Replacements in a minibinder directed at a Tox-REase-7 domain

The surface covered by the binder was a patch of strands rich in aromatic and aliphatic side chains, bordered by helices and by a loop of mostly small residues. It belonged to the Tox-REase-7 domain-containing protein of Skermanella stibiiresistens, and the sequence used may represent a single domain. All structures and effects on binding came from prediction, and none was measured.

Target sequence: MTVSLNKRFGDAFEAAALSAIRSVVKKTRSYSHALRRITYPDARTDTFLAEVKSGAEVTLTPQIAAQLSIAKEEGLLYYLVVNMQTQVAPEVLARISSHAPSGAEGVAKGMVVRFETSSGKFFRY

Starting binder, 76 residues: MTKAEQIRELMKKLEKALKDGASSEKFEELIEKLKKVIDKVDPGDGGNSYTYDPKYLPLKPEAWKVIREARRRIRQ

Each mutant was made from, and compared with, the best design up to that point, called the template. Replacements were always in the binder, and residues of the target are identified as such.

1. With aspartate in place of Lys60, the mutant seemed in the prediction to bind far less strongly than the template. Lys60, in the third helix, had lain against target Leu77 and Met111 and hydrogen-bonded to the backbone of target Lys109. The mutant could not be placed reliably. A short, acidic side chain presumably supplied neither the nonpolar reach nor the hydrogen-bond donor of lysine.

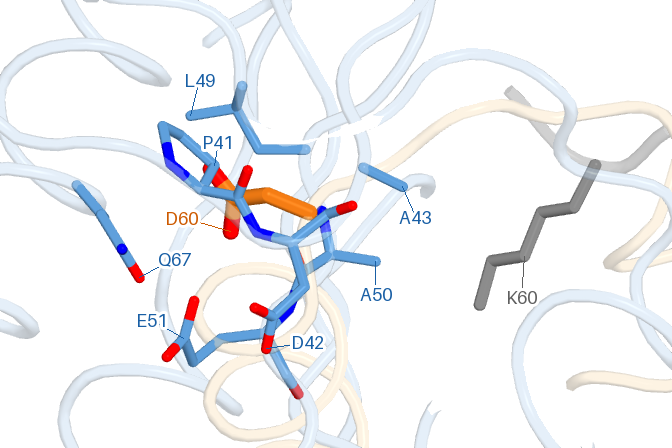
Aspartate in place of Lys60, overlaid on the template's pose with target Pro41, Asp42 and Glu51 among the residues drawn; in all close-ups the old side chain is gray, the new one orange and the target's residues blue. The close-ups each come from a single predicted structure, whose polar contacts are dashed; only those that persist from model to model count as bonds in the text.

2. Isoleucine in place of Glu62 was predicted to weaken binding. This third-helix glutamate had made no lasting contact with the target, yet the mutant's position became uncertain. The contacts offered no explanation.

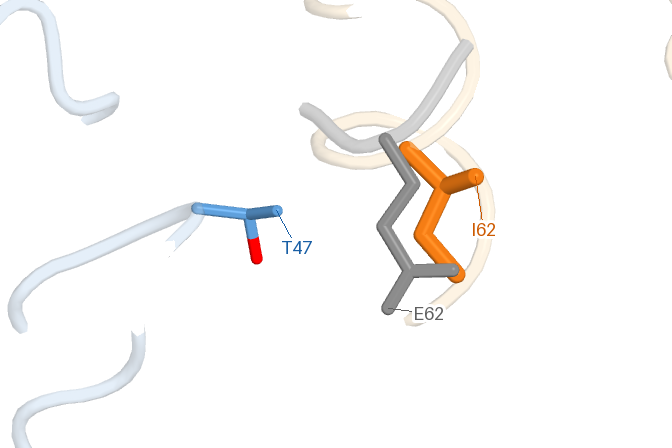
Isoleucine in place of Glu62, with target Thr47.

3. For leucine in place of Pro61, the computed affinity fell sharply. The proline ring, also in the third helix, had rested on target Phe48 and Leu77, whereas the mutant had no well-defined arrangement on the target. Leucine was hydrophobic too, but may have been too bulky for the space.

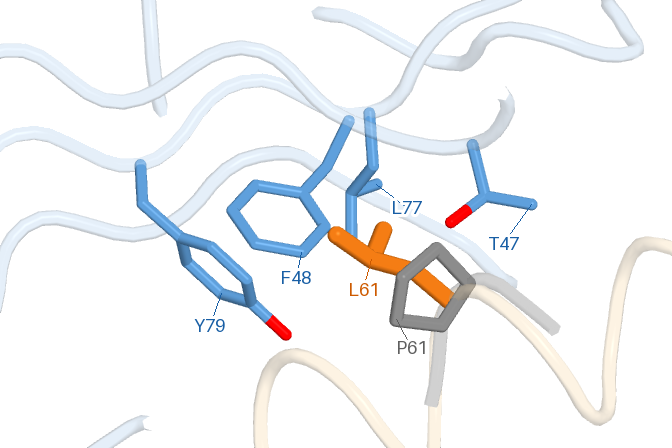
Leucine in place of Pro61, overlaid on the template's pose, with target Thr47, Phe48, Leu77 and Tyr79.

4. Valine in place of Leu57 and lysine in place of Pro58, applied together, yielded a looser predicted binder. Early in the third helix, Leu57 had lain against target Ile21, Tyr79 and Phe122, its backbone hydrogen-bonded to that tyrosine, while Pro58 had also covered target Ile21. No dependable complex emerged. Either a shorter side chain or a new charge could have spoiled this nonpolar contact.

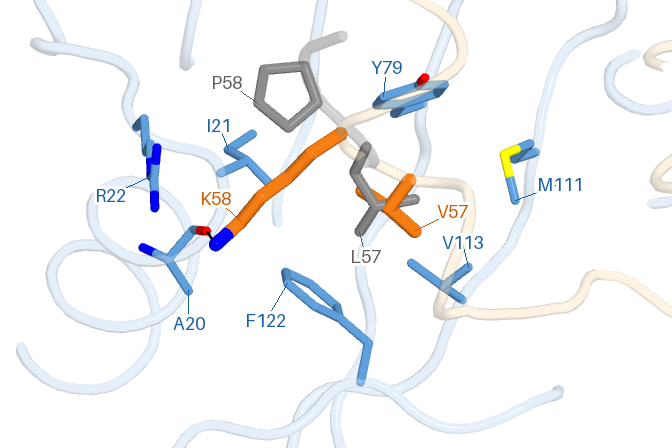
Valine in place of Leu57 and lysine in place of Pro58, with target residues including Ile21, Tyr79 and Phe122.

5. The mutant with aspartate in place of Tyr52 appeared, as modelled, to bind about as strongly as the template. This loop tyrosine had contacted target Met111, Val113, Phe122, Phe123 and Arg124, and paired with the backbone of target Phe122. Aspartate only grazed the arginine. Binder Gly44 and Thr51 also lost contacts, while binder Ile38 reached target Val107. The contacts did not explain why so much could be lost at so little cost, and the template was kept.

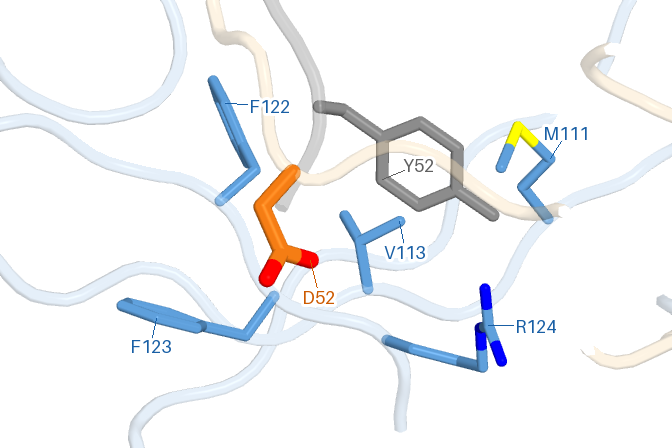
Aspartate in place of Tyr52, with target Met111, Val113, Phe122, Phe123 and Arg124.

6. Glutamate in place of Gly47, combined with glutamine in place of Tyr52, weakened the predicted binding. The backbone of Gly47, in the same loop, had hydrogen-bonded to target Arg124, and the mutant could not be positioned with confidence. Since the tyrosine had proved dispensable in the preceding mutant, loss of its ring was an insufficient explanation, and either new side chain might have been responsible.

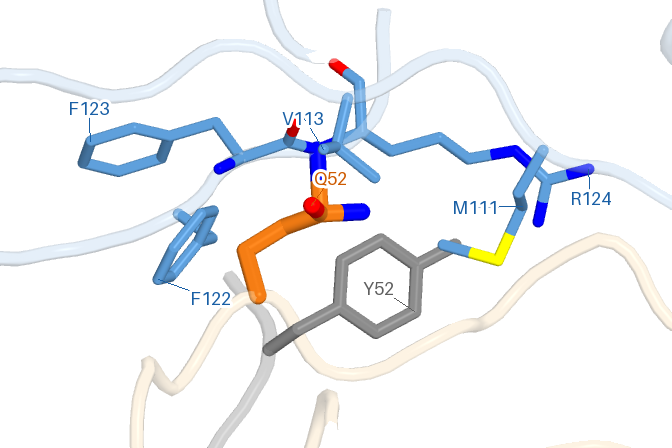
Glutamine in place of Tyr52, with target Met111, Val113, Phe122, Phe123 and Arg124.

7. With leucine in place of both Pro61 and Arg75, the computed affinity dropped steeply. Arg75, near the binder's C terminus, had no regular partner on the target, and the seating of position 61 on target Phe48 and Leu77 again gave way to an uncertain complex. Leucine at 61 had done comparable harm alone and probably accounted for the result.

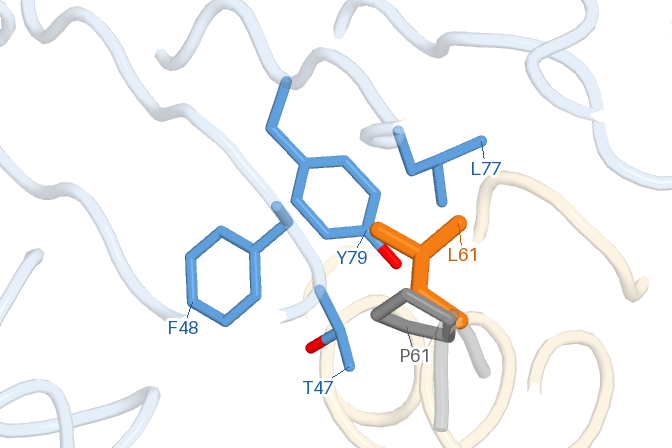
Leucine in place of Pro61, overlaid on the template's pose, with target Thr47, Phe48, Leu77 and Tyr79.

8. Alanine in place of Gly47 and glutamate in place of Tyr50 gave a binder predicted to be roughly equivalent to the template, which was retained. Backbone hydrogen bonds to target Arg124 disappeared at binder positions 44 and 47, and binder Ile38 gained contact with target Val107. Glu50 kept the tyrosine's main-chain pairing with target Arg124, as might be expected of a bond that involved no side chain.

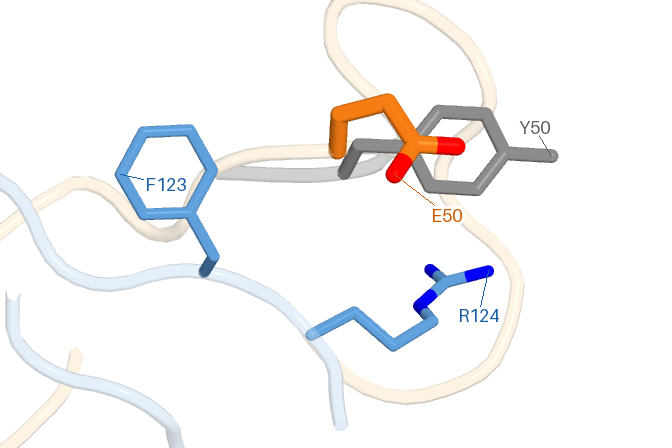
Glutamate in place of Tyr50, with target Phe123 and Arg124.

9. It seemed from the model that threonine in place of Lys55, with histidine in place of Arg68, bound less strongly than the template. Both lay in the third helix, but only Arg68 had engaged the target, by a hydrogen bond to the backbone of target Gly75. The mutant's placement was unreliable. Histidine may have been too short to make this bond, although the replacements were not separated.

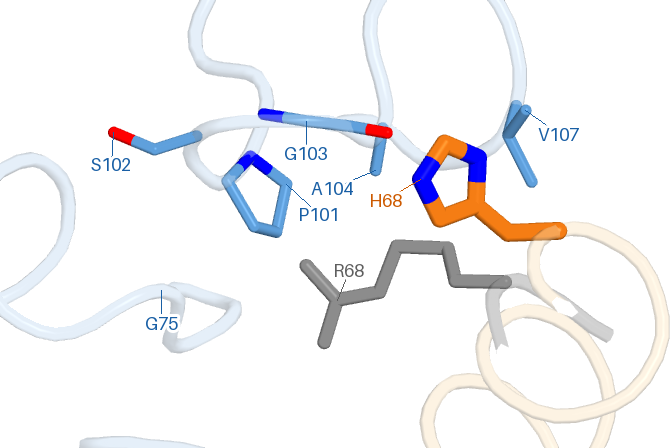
Histidine in place of Arg68, with target Gly75, Pro101 to Ala104, and Val107.

10. Glutamate in place of Arg71 was expected to weaken binding. Late in the third helix, Arg71 had formed a salt bridge with target Glu105, and the mutant found no settled position. Reversing the charge presumably turned attraction into repulsion.

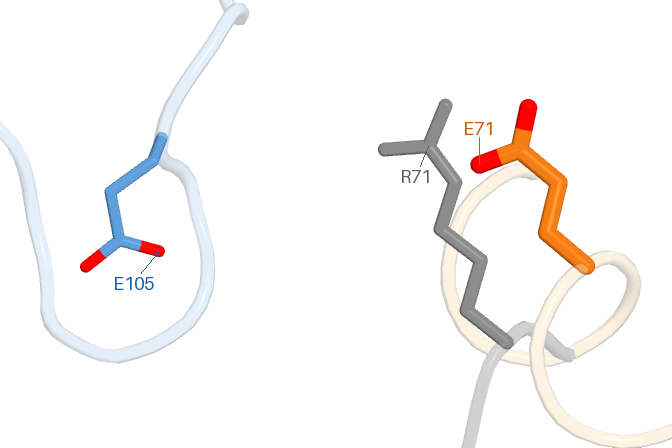
Glutamate in place of Arg71, with target Glu105.

11. For serine in place of Arg68, the computed affinity went down. The arginine's hydrogen bond to the backbone of target Gly75 gave way to a poorly defined complex. This single replacement supported the inference from the histidine mutant that the position needed a long hydrogen-bond donor.

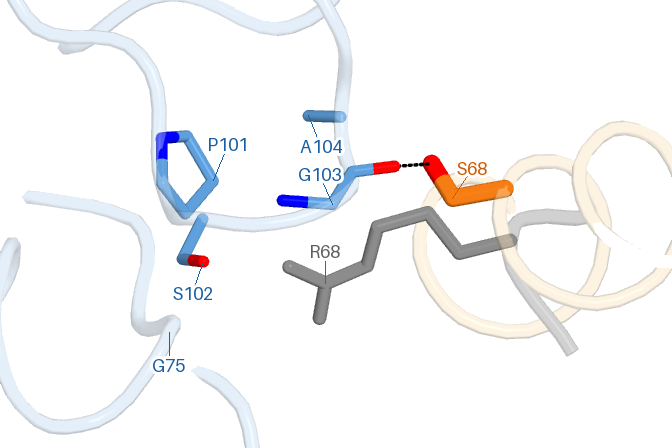
Serine in place of Arg68, with target Gly75 and Pro101 to Ala104.

12. Glycine in place of Tyr50 yielded a tighter predicted binder, which became the template. The main-chain pairing with target Arg124 survived, and the backbone of binder Val41 bonded to that arginine as binder Gly44 let go. Binder Leu57 took over contact with target Val113 from binder Tyr52, while binder Pro58 left target Ile21. Removing the ring may have let the loop settle differently around the arginine.

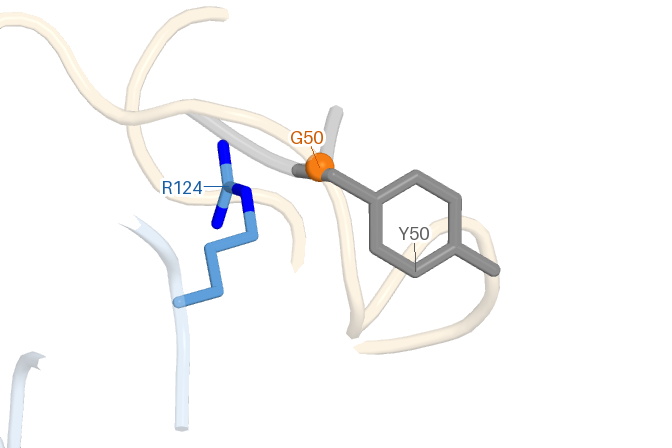
Glycine in place of Tyr50, with target Arg124.

13. The mutant with asparagine in place of Asp42 appeared in the model to bind less strongly than the template. Near the end of the second helix, Asp42 had brushed target Met111 and Arg124. Asparagine brushed only the methionine, and binder Val41 lost its bond to the arginine. The negative charge may have helped to hold target Arg124 nearby, although no salt bridge was seen.

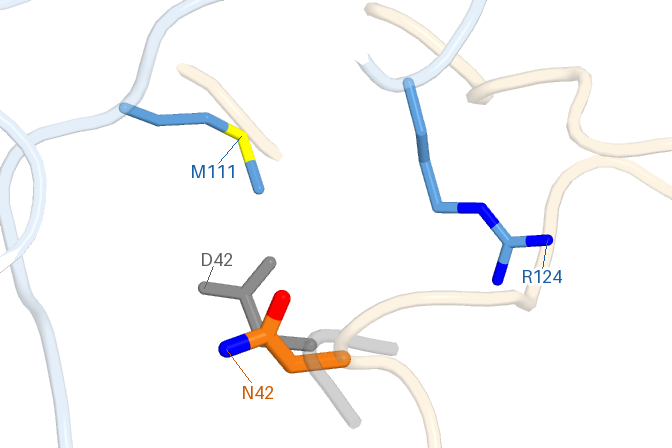
Asparagine in place of Asp42, with target Met111 and Arg124.

14. Serine in place of Thr51 weakened the modelled binding. Both residues lay against target Phe123 from the binder's loop, and in the mutant binder Arg68 gained a hydrogen bond to the backbone of target Gly75. The contacts did not account for the decline, though threonine's methyl group may have improved the fit.

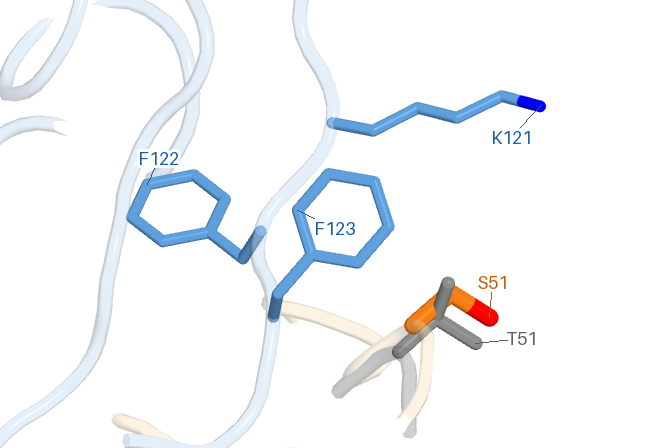
Serine in place of Thr51, with target Lys121, Phe122 and Phe123.

15. With asparagine in place of both Pro43 and Gly50, the computed affinity rose, and both replacements entered the template. Pro43, at the end of the second helix, had rested on target Arg124, while Asn43 only skimmed it and target Lys109. Asn50 kept the main-chain pairing and added contact with target Phe123. Binder Tyr52 and the backbone of binder Asp42 gained hydrogen bonds to target Arg124, though binder Pro54 and Leu57 lost some nonpolar contacts. Closer engagement of the arginine was a plausible cause, but neither replacement could be credited alone.

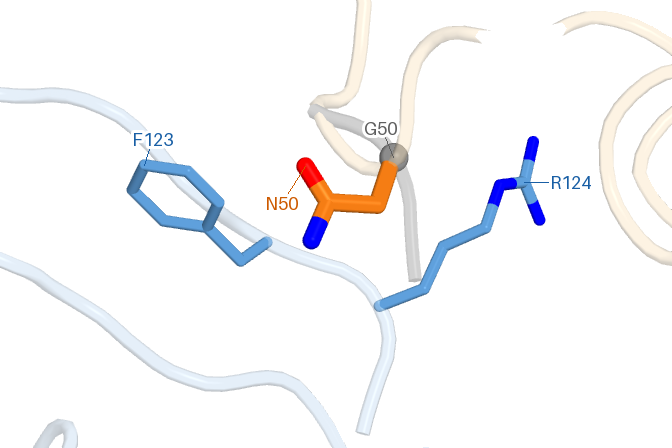
Asparagine in place of Gly50, with target Phe123 and Arg124.

16. Proline in place of Asp42, applied to this template, yielded a looser predicted binder. The aspartate's backbone hydrogen bond to target Arg124 dwindled to a marginal contact, and that of binder Val41 vanished. New nonpolar contacts by binder Pro54, Leu57 and Pro61 apparently did not compensate. Proline, like asparagine, removed the negative charge, and it may also have distorted the end of the helix.

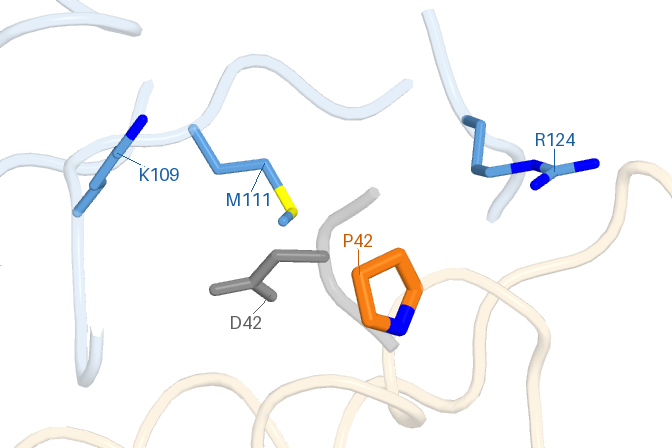
Proline in place of Asp42, with target Lys109, Met111 and Arg124.

17. With alanine in place of Pro61 and asparagine in place of Trp64, the mutant seemed by prediction to bind more strongly than the template, and succeeded it. Pro61 had contacted target Phe48, Leu77 and Tyr79, whereas alanine sat on target Thr47 and Phe48. Trp64, a helical turn further on, had bonded to the backbone of target Gly75 and covered target Leu77, Pro101, Ala104 and Val107; asparagine kept only the leucine. Binder Thr51 gained a backbone bond to target Arg124 as binder Tyr52 lost its hydrogen bond there, and binder Pro54 and Leu57 regained target Phe122 and Tyr79, respectively. Smaller side chains may have seated the helix better, consistent with the leucine mutants at 61, but their separate effects were unknown.

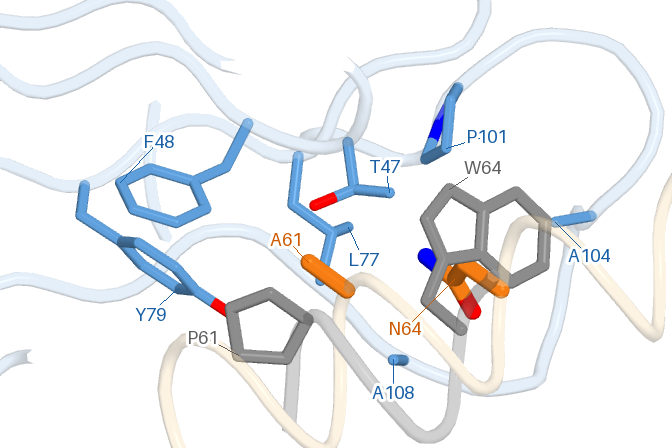
Alanine in place of Pro61 and asparagine in place of Trp64, with target residues including Thr47, Phe48, Leu77 and Pro101.

18. Leucine in place of Asp42, together with glutamine in place of Arg71, was predicted to weaken binding. Position 42 traded its backbone bond to target Arg124 for nonpolar contact with target Met111, and binder Val41 and Thr51 also lost their bonds to that arginine. Arg71 had bonded to the backbone of target Glu105, whereas glutamine merely skirted that loop. Other replacements at each position had been unfavorable alone, so both may have contributed.

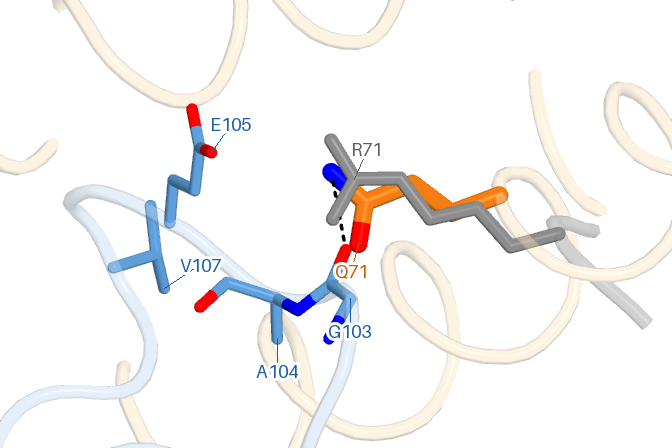
Glutamine in place of Arg71, with target Gly103, Ala104, Glu105 and Val107.

19. For glutamate in place of Lys19 and glycine in place of Asn50, the computed affinity stayed about level, and the template was kept. Position 19, in the first helix, had no persistent target contact with either residue, and glycine preserved the main-chain pairing with target Arg124. The asparagine side chain therefore seemed to add little in this setting.

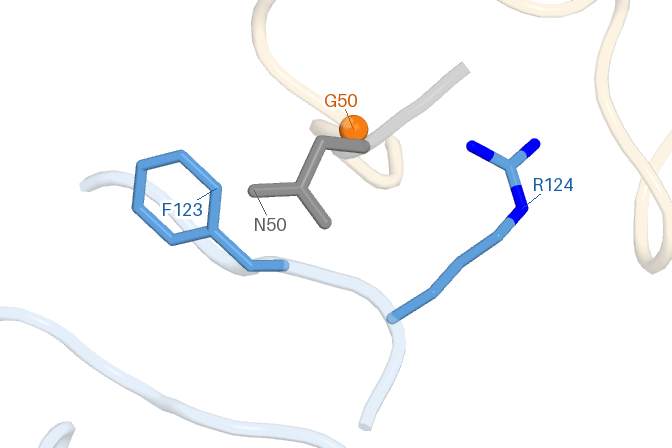
Glycine in place of Asn50, with target Phe123 and Arg124.

The best design overall was mutant 17, which differed from the start by Asn43, Asn50, Ala61 and Asn64. It was predicted to bind far better than the starting binder, with a confidently modelled interface, although binder Arg8 lay close to the like charge of target Arg22.

Final binder sequence: MTKAEQIRELMKKLEKALKDGASSEKFEELIEKLKKVIDKVDNGDGGNSNTYDPKYLPLKAEANKVIREARRRIRQ

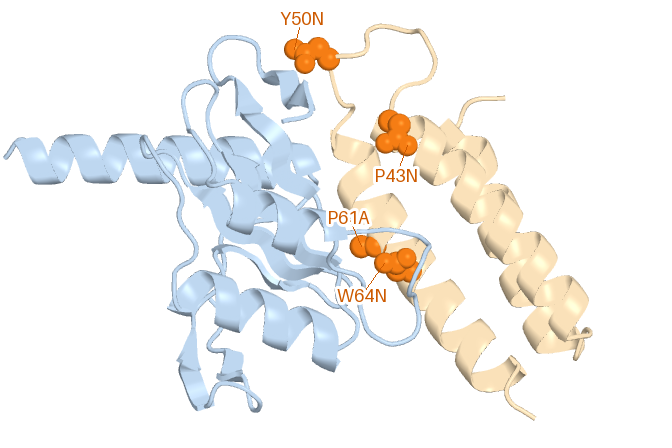
The whole final complex, with the target pale blue, the binder pale orange and the side chains that differ from the start as orange spheres.

The predictions favored a binder that met the target's Phe122 to Arg124 strand with backbone hydrogen bonds, from binder positions 41, 42 and 50 to 52. Aspartate was preferred at 42 and threonine at 51, while glycine or asparagine suited 50. Tyr52 made broad contact, although aspartate was tolerated there in the starting design.

Along the binder's third helix, the predictions favored nonpolar Leu57 and Pro58 by target Ile21, lysine at 60, and a compact residue at 61 against target Phe48, best as alanine paired with Asn64. Long, positive arginines at 68 and 71 suited the exposed backbone around target Gly75 and Ser102 to Glu105. They disfavored leucine at 61, acidic residues at 60 or 71, shorter side chains at 68 and loss of Asp42, and the result at Glu62 warned that even a position without target contacts could matter.